The target was an Fe/B12 periplasmic-binding domain-containing protein from unclassified Deltaproteobacteria, possibly represented here by a single domain. The site lay mainly on helices, where exposed nonpolar side chains sat beside charged ones, and extended onto neighboring loops. All structures and outcomes were computed, so each change in binding is a prediction and not a measurement.

Target sequence: MTNPSDTAGILKSILHIGEITNREKEAGKLVEKLQKRLNNIAEQIKHKSKPRVFFQIGLEPVITVGKGTLINETIERAGGVNVAGLDTARYPRYSAEGIMQASPEIVLFAPMIHDKEFTAVKKFWQEFKGIPAVKNNKIYPVNTDLISRASPRIVDAIEKMALIFHPDIKKSIP

Starting binder, a 63-residue minibinder: SREEQIRMLEKAIRYFERYGGPPKLINAYKALLEQVKNGEVDDEEYEEKNEAIFDMYEPSLDQ

A model of the two together, with the target as the first chain:
């Protein structure tokens, strides 16, 4: 079993774990529930305009996520457009000029561990008053545990991001 | 059998440690493995504990 890099691969890994642990029925039920949650989000967002999203994983230098990352797929499934989504580098660095040109409407960041990192991240973004995310105070933390492992919790991350991107949608009920 | 149970648990632990399983889940499998090795659980208790541990793998979706 390889380390999954997308949501489909995560669902397959759950079935494989079910085989390993002799829990095939339970694994099948989990996959079905996760697929229903994914379908519910996809249905709710399919006609909504998609905000431009910058996902920050580094501060000095500013590092984001590019094409082929699990986080990039998560943003897309949540109904956003990753400003670095066409970048073939997996973890591209952005200059101040690049940030201004991308003009994100939402900034997400994955705090390391400490509350002080929230303050430093928000202070950094105040240098970019011309972008919509800063003007409208759309700078949000994302729980690192939900996005740092290829696990069923990625669906939680998709749902949470979808609510940030589209506050009028409904949370899925399992 | 006890030896089949040990092999299954060891395989699951290796998989989760390699691919980043939740620490609580890994620790629960390790605890069950020791109980099986020590003869502390019968087959029915094993199945109950194995099922309960797998349920921990399911994320808390409605909290």
């Amino acid at each position: 079993m390889t380390n999954p890099s997308d949501t489909a691969g995560i669902l397959k890994s759950i079935l494989h774990i079910g085989e390993i642990t002799n829990r095939e029925k339970e694994a099948g039920k989990l996959v079905e529930k996760l697929q229903k949650r994914l379908n519910n989000i996809a249905e709710q967002i399919k006609h909504k305009s998609k905000p431009r999203v910058f996902f920050q994983i580094g501060l000095e230098p500013v590092i984001t996520v590019g094409k082929g990352t699990l986080i990039n797929e998560t943003i897309e499934r949540a109904g956003g457009v990753n400003v670095a989504g066409l970048d073939t580098a997996r973890y591209p660095r952005y200059s101040a000029e690049g940030i201004m040109q991308a003009s994100p409407e939402i900034v997400l960041f994955a705090p390391m561990i400490h509350d002080k990192e929230f303050t430093a991240v928000k202070k950094f973004w105040q240098e970019f008053k011309g972008i919509p995310a800063v003007k409208n105070n759309k700078i949000y933390p994302v729980n690192t545990d939900l996005i740092s492992r290829a696990s069923p919790r990625i669906v939680d991350a998709i749902e949470k991001m979808a609510l940030i991107f589209h506050p009028d949608i409904k949370k899925s009920i399992p | 059998s006890r030896e089949e149970q040990i092999r299954m648990l060891e395989k699951a632990i290796r998989y989760f440690e390699r691919y980043g399983g939740p620490p609580k889940l890994i620790n629960a499998y390790k605890a069950l493995l020791e109980q099986v090795k020590n003869g502390e659980v019968d087959d029915e208790e094993y199945e109950e504990k194995n099922e309960a541990i797998f349920d921990m793998y399911e994320p808390s979706l409605d909290q």

The binder initially met the target through its first and third helices, and both lay against the target's Ile17. Each mutant carried edits to the binder and was compared with the incumbent, the best design up to that point.

The first mutant, G21W with N50E, was disfavored by the calculation. The binder's Asn50 had hydrogen-bonded to the backbone of target Thr21, while its loop residue Gly21 only grazed target Arg149. Glutamate lacks asparagine's donor group and tryptophan may have strained the loop, but the mutant could not be placed reliably enough to check either idea.

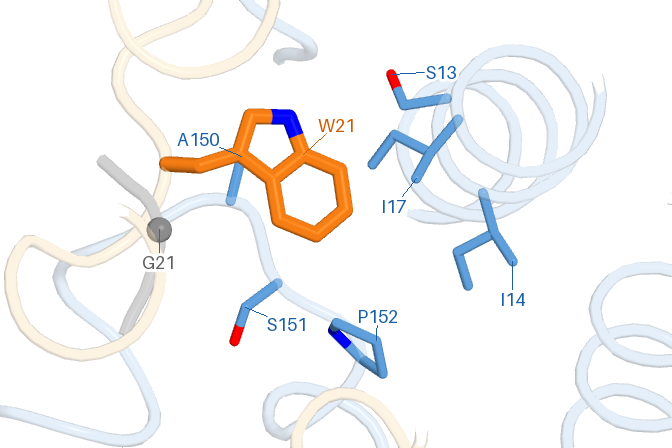
G21W near target Ile14, Ile17 and Pro152, with the old side chain gray, the new one orange and target residues blue. Here and below, any dashes link polar atoms that lie close in one sampled model; only those that persist from model to model count as bonds in the text.

With A12V, N50Y and S60D, predicted binding was weaker. The binder again gave up Asn50, while Ala12 grew beside target Ile20 and Thr21, and Ser60 became an acid near target Asp156. Crowding and charge repulsion were both plausible, though no dependable pose emerged.

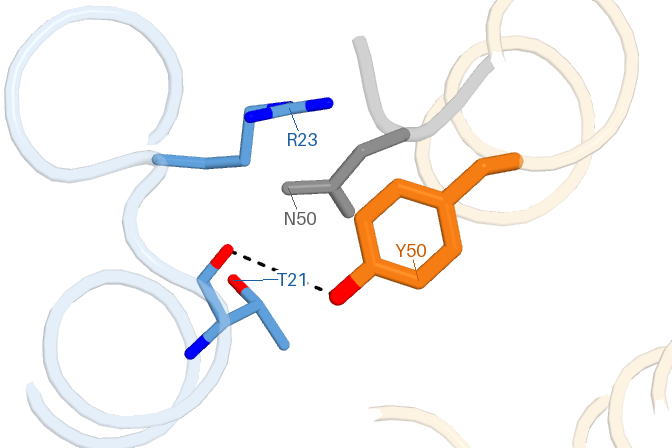
N50Y beside target Thr21 and Arg23.

M8A, Y19E and Y29W together were predicted to impair binding. The binder's Met8 had rested on target Thr21, its Tyr19 on Thr2 and Asn3, and its Tyr29 had brushed Thr21. The first two edits removed nonpolar surface, but the new binding mode was too uncertain to apportion blame.

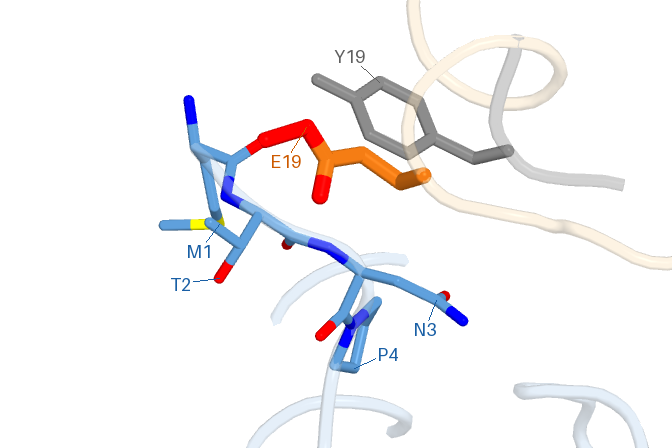
Y19E beside target Met1, Thr2, Asn3 and Pro4.

The combination of Y15R, E51L and Y57K was computed to be unfavorable. Binder Tyr15 had covered target His16, Ile17 and Ile20, and binder Tyr57 had covered Ile14, Ile17 and Pro152. No reliable pose remained. Putting charges on that largely nonpolar surface probably outweighed any relief from removing Glu51 near the target's Glu26.

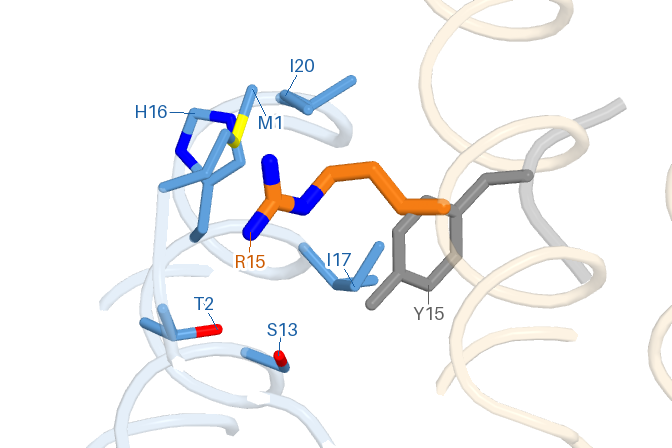
Y15R with target His16, Ile17 and Ile20.

M8H with F54W was favored by the calculation and became the incumbent. Where Met8 had leaned on target Thr21, the binder's His8 hydrogen-bonded to the backbone of Ile20 and touched Asn22. Trp54 kept the phenylalanine's partners, target Ile17, Gly18, Arg23, Glu26 and Ala27, and its larger ring may have covered them better. Either edit could have supplied the gain. Elsewhere, binder Tyr19 reached target Met1, Tyr57 lost target Ile14, and Glu58 lost its salt bridge to target Lys33.

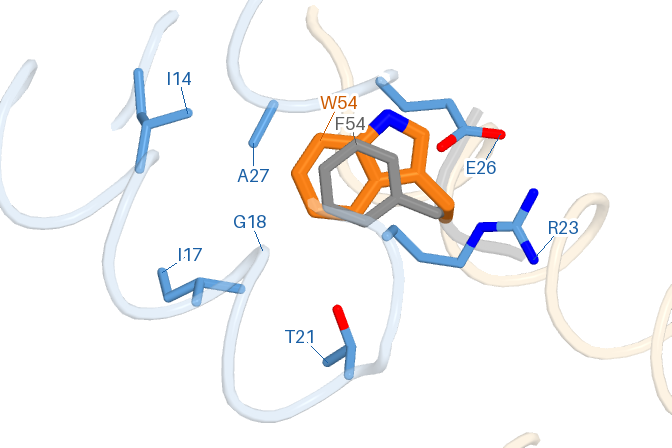
F54W among target Ile17, Gly18, Arg23, Glu26 and Ala27.

K11E and Y57L made predicted binding much weaker, leaving no trustworthy pose. Binder Lys11 had only skimmed target Ile20, whereas Tyr57 lay against Ile17 and Pro152. Leucine may have been too small to replace the ring, although the charge reversal could also have mattered.

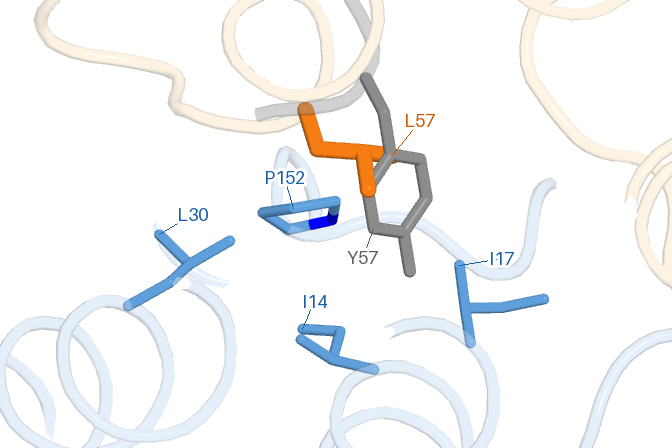
Y57L with target Ile14, Ile17, Leu30 and Pro152.

The modelled interaction got stronger with E51A alone, and the edit was carried forward. The binder's Glu51 had touched target Arg23 but also sat close to the like-charged Glu26. Alanine scarcely reached Arg23, so the benefit most likely came from removing repulsion, even at the cost of some contact.

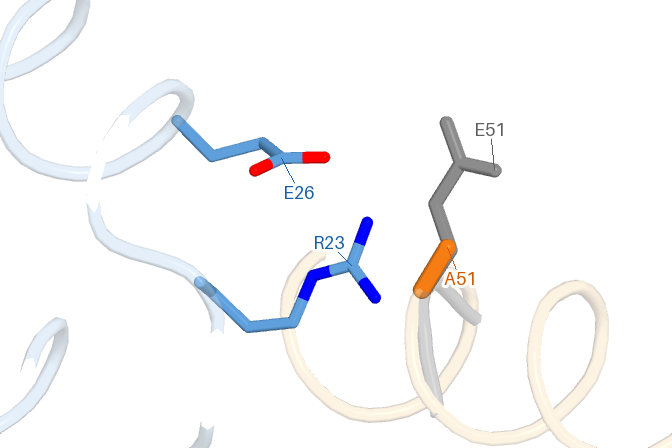
E51A beside target Arg23 and Glu26.

D62Y left predicted binding essentially unchanged and was not kept. Binder Asp62 had no stable partner, while the tyrosine lay against target Arg153 and hydrogen-bonded to it through the backbone. Binder Leu61 and Gln63 also gained contacts nearby. At the same time, binder Phe16 traded target Ile17 for Thr21 and Tyr19 let go of target Met1, which may have cancelled the gains.

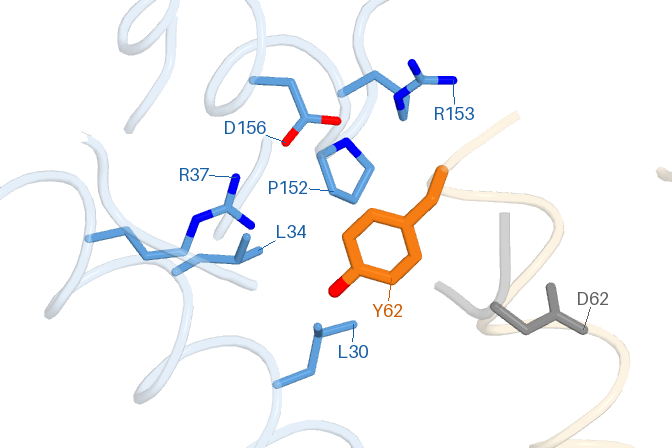
D62Y near target Arg37, Arg153 and Asp156, with the old binder laid onto the new pose.

The calculation strongly disfavored K11R, Y15F and W54F in combination. These conservative edits changed the binder's basic group near target Ile20, removed a hydroxyl from the ring over His16, Ile17 and Ile20, and restored the smaller ring at position 54. The complex could no longer be modelled with confidence, and the old contacts did not explain so large a loss.

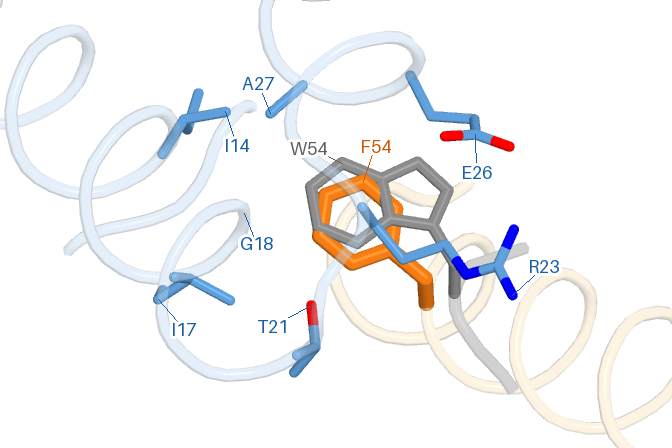
W54F among target Ile17, Gly18, Arg23, Glu26 and Ala27.

H8Q, Y15V and E58F were predicted to impair binding severely. The mutant replaced the histidine bonded to the target's Ile20 backbone, shrank the binder's Tyr15, and put a ring where Glu58 had met target Leu30. Valine could hardly span the tyrosine's patch, but without a credible pose that remained a guess.

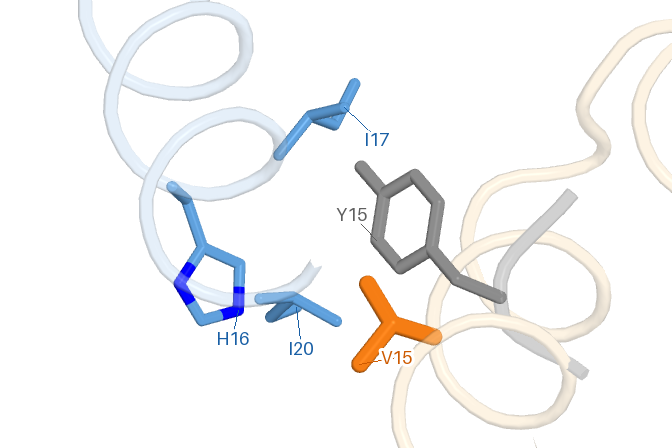
Y15V with target His16, Ile17 and Ile20.

Predicted binding was much stronger with Y57W, P59A and D62Y, and this mutant took over as the incumbent. The binder's Tyr57 had by then rested only on target Ile17, and tryptophan reached Ile14 as well. Ala59 gave up the proline's contacts with target Pro152 and Arg153, while binder Leu61 settled against Pro152. The previously unengaged position 62 now lightly touched target Arg37, Arg153 and Asp156.

Since D62Y alone had been neutral, the gain probably required one or both of the other edits. Tryptophan offered more nonpolar surface, and removing proline may have let the end of the third helix adopt a better shape.

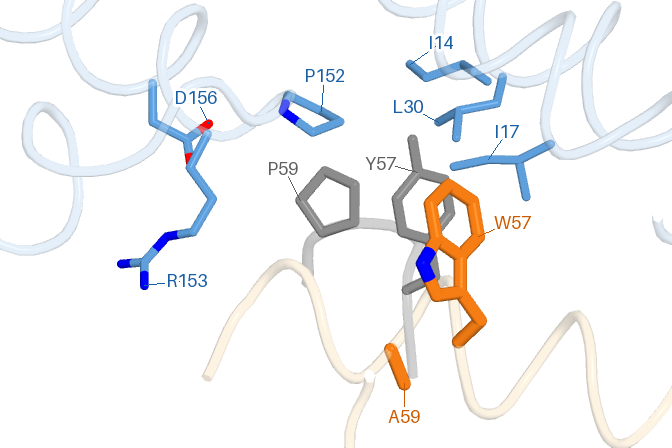
Y57W and P59A with target Ile14, Ile17, Pro152 and Arg153.

A12V, A51Y and Q63E weakened the modelled interaction. Binder Val12 pressed on target Ile20 and Thr21, and Tyr51 on Arg23 and Glu26, where the alanines had made little contact. However, the hydrogen bonds from binder His8 and Asn50 to the target backbone disappeared, with His8 bonding to Asn22 instead. Glu63 also lost the glutamine's backbone bond to target Arg153. The added bulk seemed to displace more useful interactions.

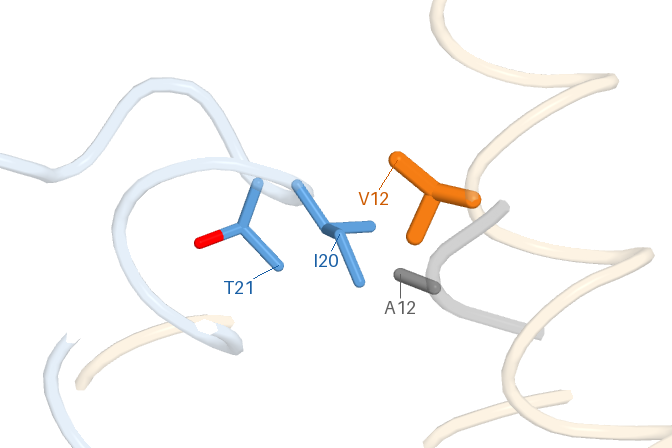
A12V beside target Ile20 and Thr21.

On its own, A12L was computed to be highly unfavorable. Leucine, like alanine, only grazed target Ile20 and Thr21. Binder Phe16 and Tyr19 gained contacts, but His8 and Asn50 again lost their bonds to the target backbone, and Tyr15 left target Ile17. This suggested that a large side chain at position 12 kept the surrounding residues from seating properly.

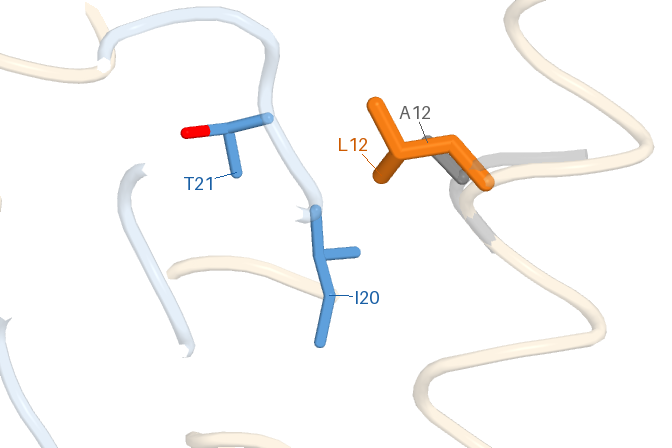
A12L beside target Ile20 and Thr21, with the old binder laid onto the new pose.

For K11E, E47Y and E58L, predicted binding was far weaker and the pose was unresolved. The clearest casualty was the salt bridge from binder Glu47 to target Arg23, which tyrosine cannot form. The changes beside target Ile20 and Leu30, at binder positions 11 and 58, may have contributed too.

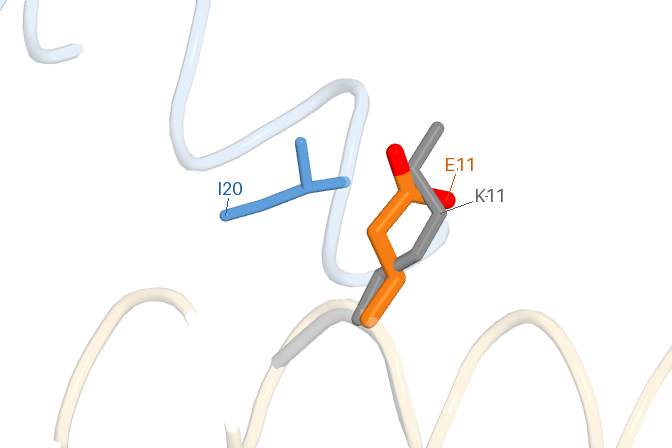
K11E near target Ile20, with the mutant laid onto the earlier design's pose.

A12G, E58V and L61F were predicted to improve binding, and all three were retained in a new incumbent. Binder Leu61 had touched target Pro152, whereas Phe61 spread across Ser151, Pro152 and Arg153 and made a backbone hydrogen bond to Arg153. Val58 made less contact with target Leu30 than glutamate had. Gly12 remained at the margin of target Ile20 and Thr21, while binder His8 and Tyr29 closed onto Thr21 and Phe16 regained target Ile17. Both the broader ring and the room left by glycine could have helped.

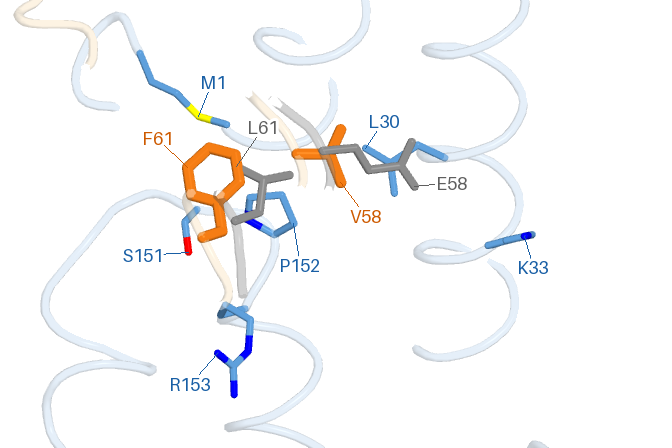
L61F and E58V with target Leu30, Ser151, Pro152 and Arg153.

Y15H, Y46D and W54N made the modelled interaction much weaker. Binder Asn54 hydrogen-bonded to target Arg23 and Glu26 but abandoned the tryptophan's contacts with Ile17, Gly18 and Ala27. His15 kept target Ile17 and Ile20 while trading Met1 for Thr21, and Asp46 lost a faint contact with target Asn22. The binder shifted, and its His8 no longer bonded to Ile20. The new polar bonds apparently could not replace the lost nonpolar coverage.

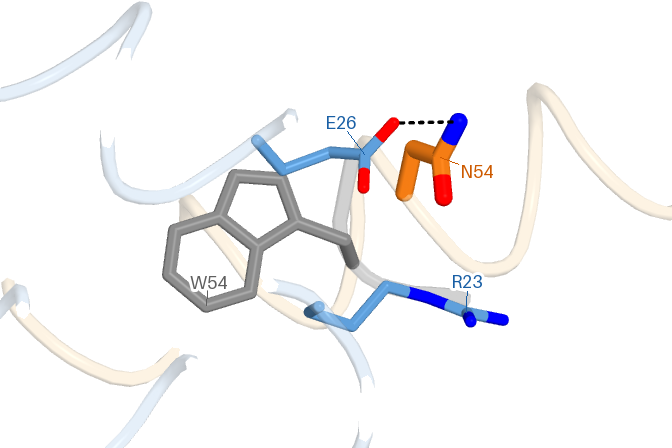
W54N beside target Arg23 and Glu26, with the old binder laid onto the new pose.

The single edit E47V was disfavored by the calculation. Binder Glu47 had formed a salt bridge with target Arg23, which valine hardly reached. Like Glu51 earlier, this glutamate sat near target Glu26, but here the attraction seemed to outweigh the repulsion.

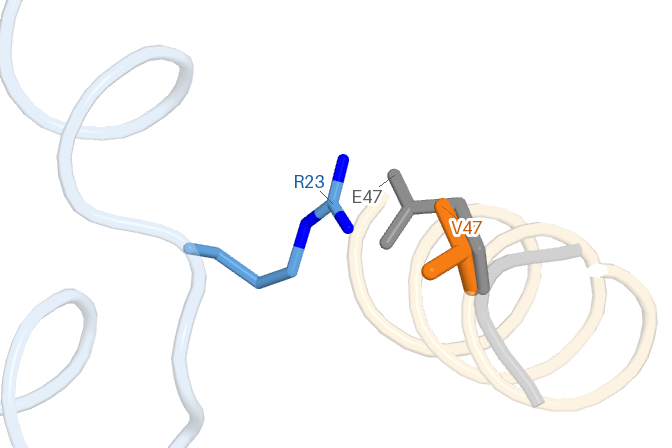
E47V beside target Arg23.

With W54Y and Y62N, predicted binding became much weaker, and no convincing pose was found. The binder lost both the indole stretching from target Ile17 to Ala27 and the ring then resting on target Arg153. Aspartate had been tolerated at position 62 in an earlier design, so position 54 was the likelier cause.

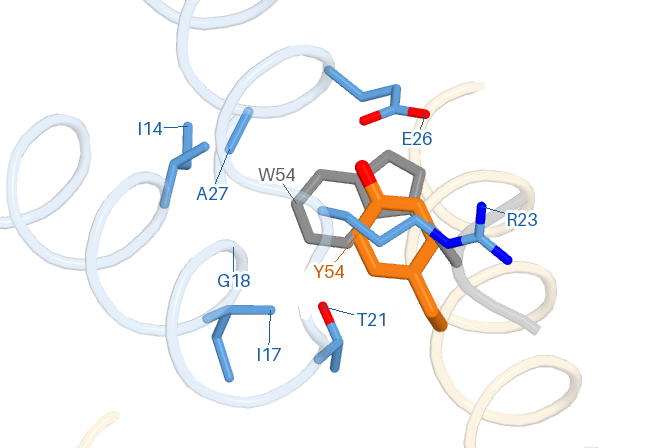
W54Y among target Ile17, Gly18, Arg23, Glu26 and Ala27.

Y46F with Y62F was computed to be unfavorable. Each edit removed a hydroxyl from the binder. Phe46 lost the tyrosine's slight touch on target Asn22, while Phe62 still lay against target Arg153. Such small contact changes left the outcome largely unexplained.

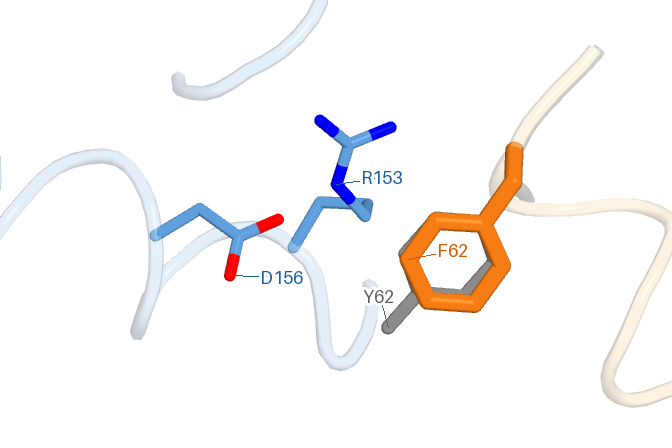
Y62F beside target Arg153 and Asp156.

The best design overall therefore carried M8H, A12G, E51A, F54W, Y57W, E58V, P59A, L61F and D62Y. Its predicted binding was much stronger than that of the starting binder, and its interface was modelled with confidence.

Final sequence: SREEQIRHLEKGIRYFERYGGPPKLINAYKALLEQVKNGEVDDEEYEEKNAAIWDMWVASFYQ

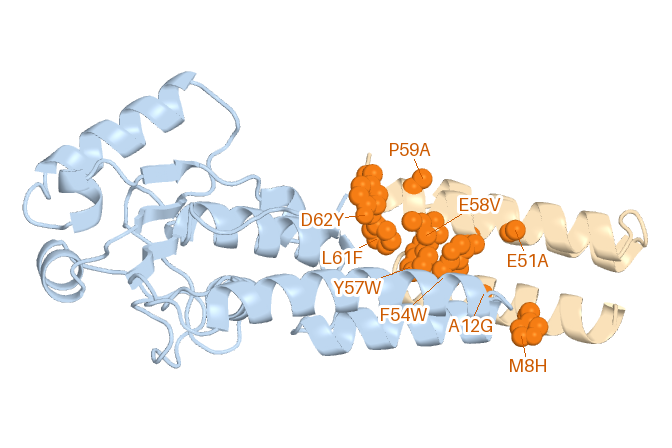
The final complex, with the target pale blue, the binder pale orange and side chains that differ from the start as orange spheres.

The predictions favored broad aromatic coverage around the target's Ile17, supplied by the binder's Tyr15, Phe16, Trp54 and Trp57. Binder Tyr19 extended that surface to target Met1 and Thr2, and Phe61 and Tyr62 formed a second patch at target Ser151 to Arg153. Every mutant that replaced Tyr15 or Trp54, or put lysine or leucine at position 57, had weaker predicted binding, although each carried other edits too.

The favored polar groups had specific partners: binder His8 and Asn50 bonded to the target backbone at Ile20 and Thr21, and Glu47 paired with target Arg23. The firmest lessons came from single edits, which favored keeping the acid at binder position 47, replacing the one at 51 with alanine, and leaving position 12 small. The main things the predictions argued against were an acid near target Glu26 without a compensating salt bridge, bulk that crowded Ile20 and Thr21, and small or charged replacements for the rings over Ile17.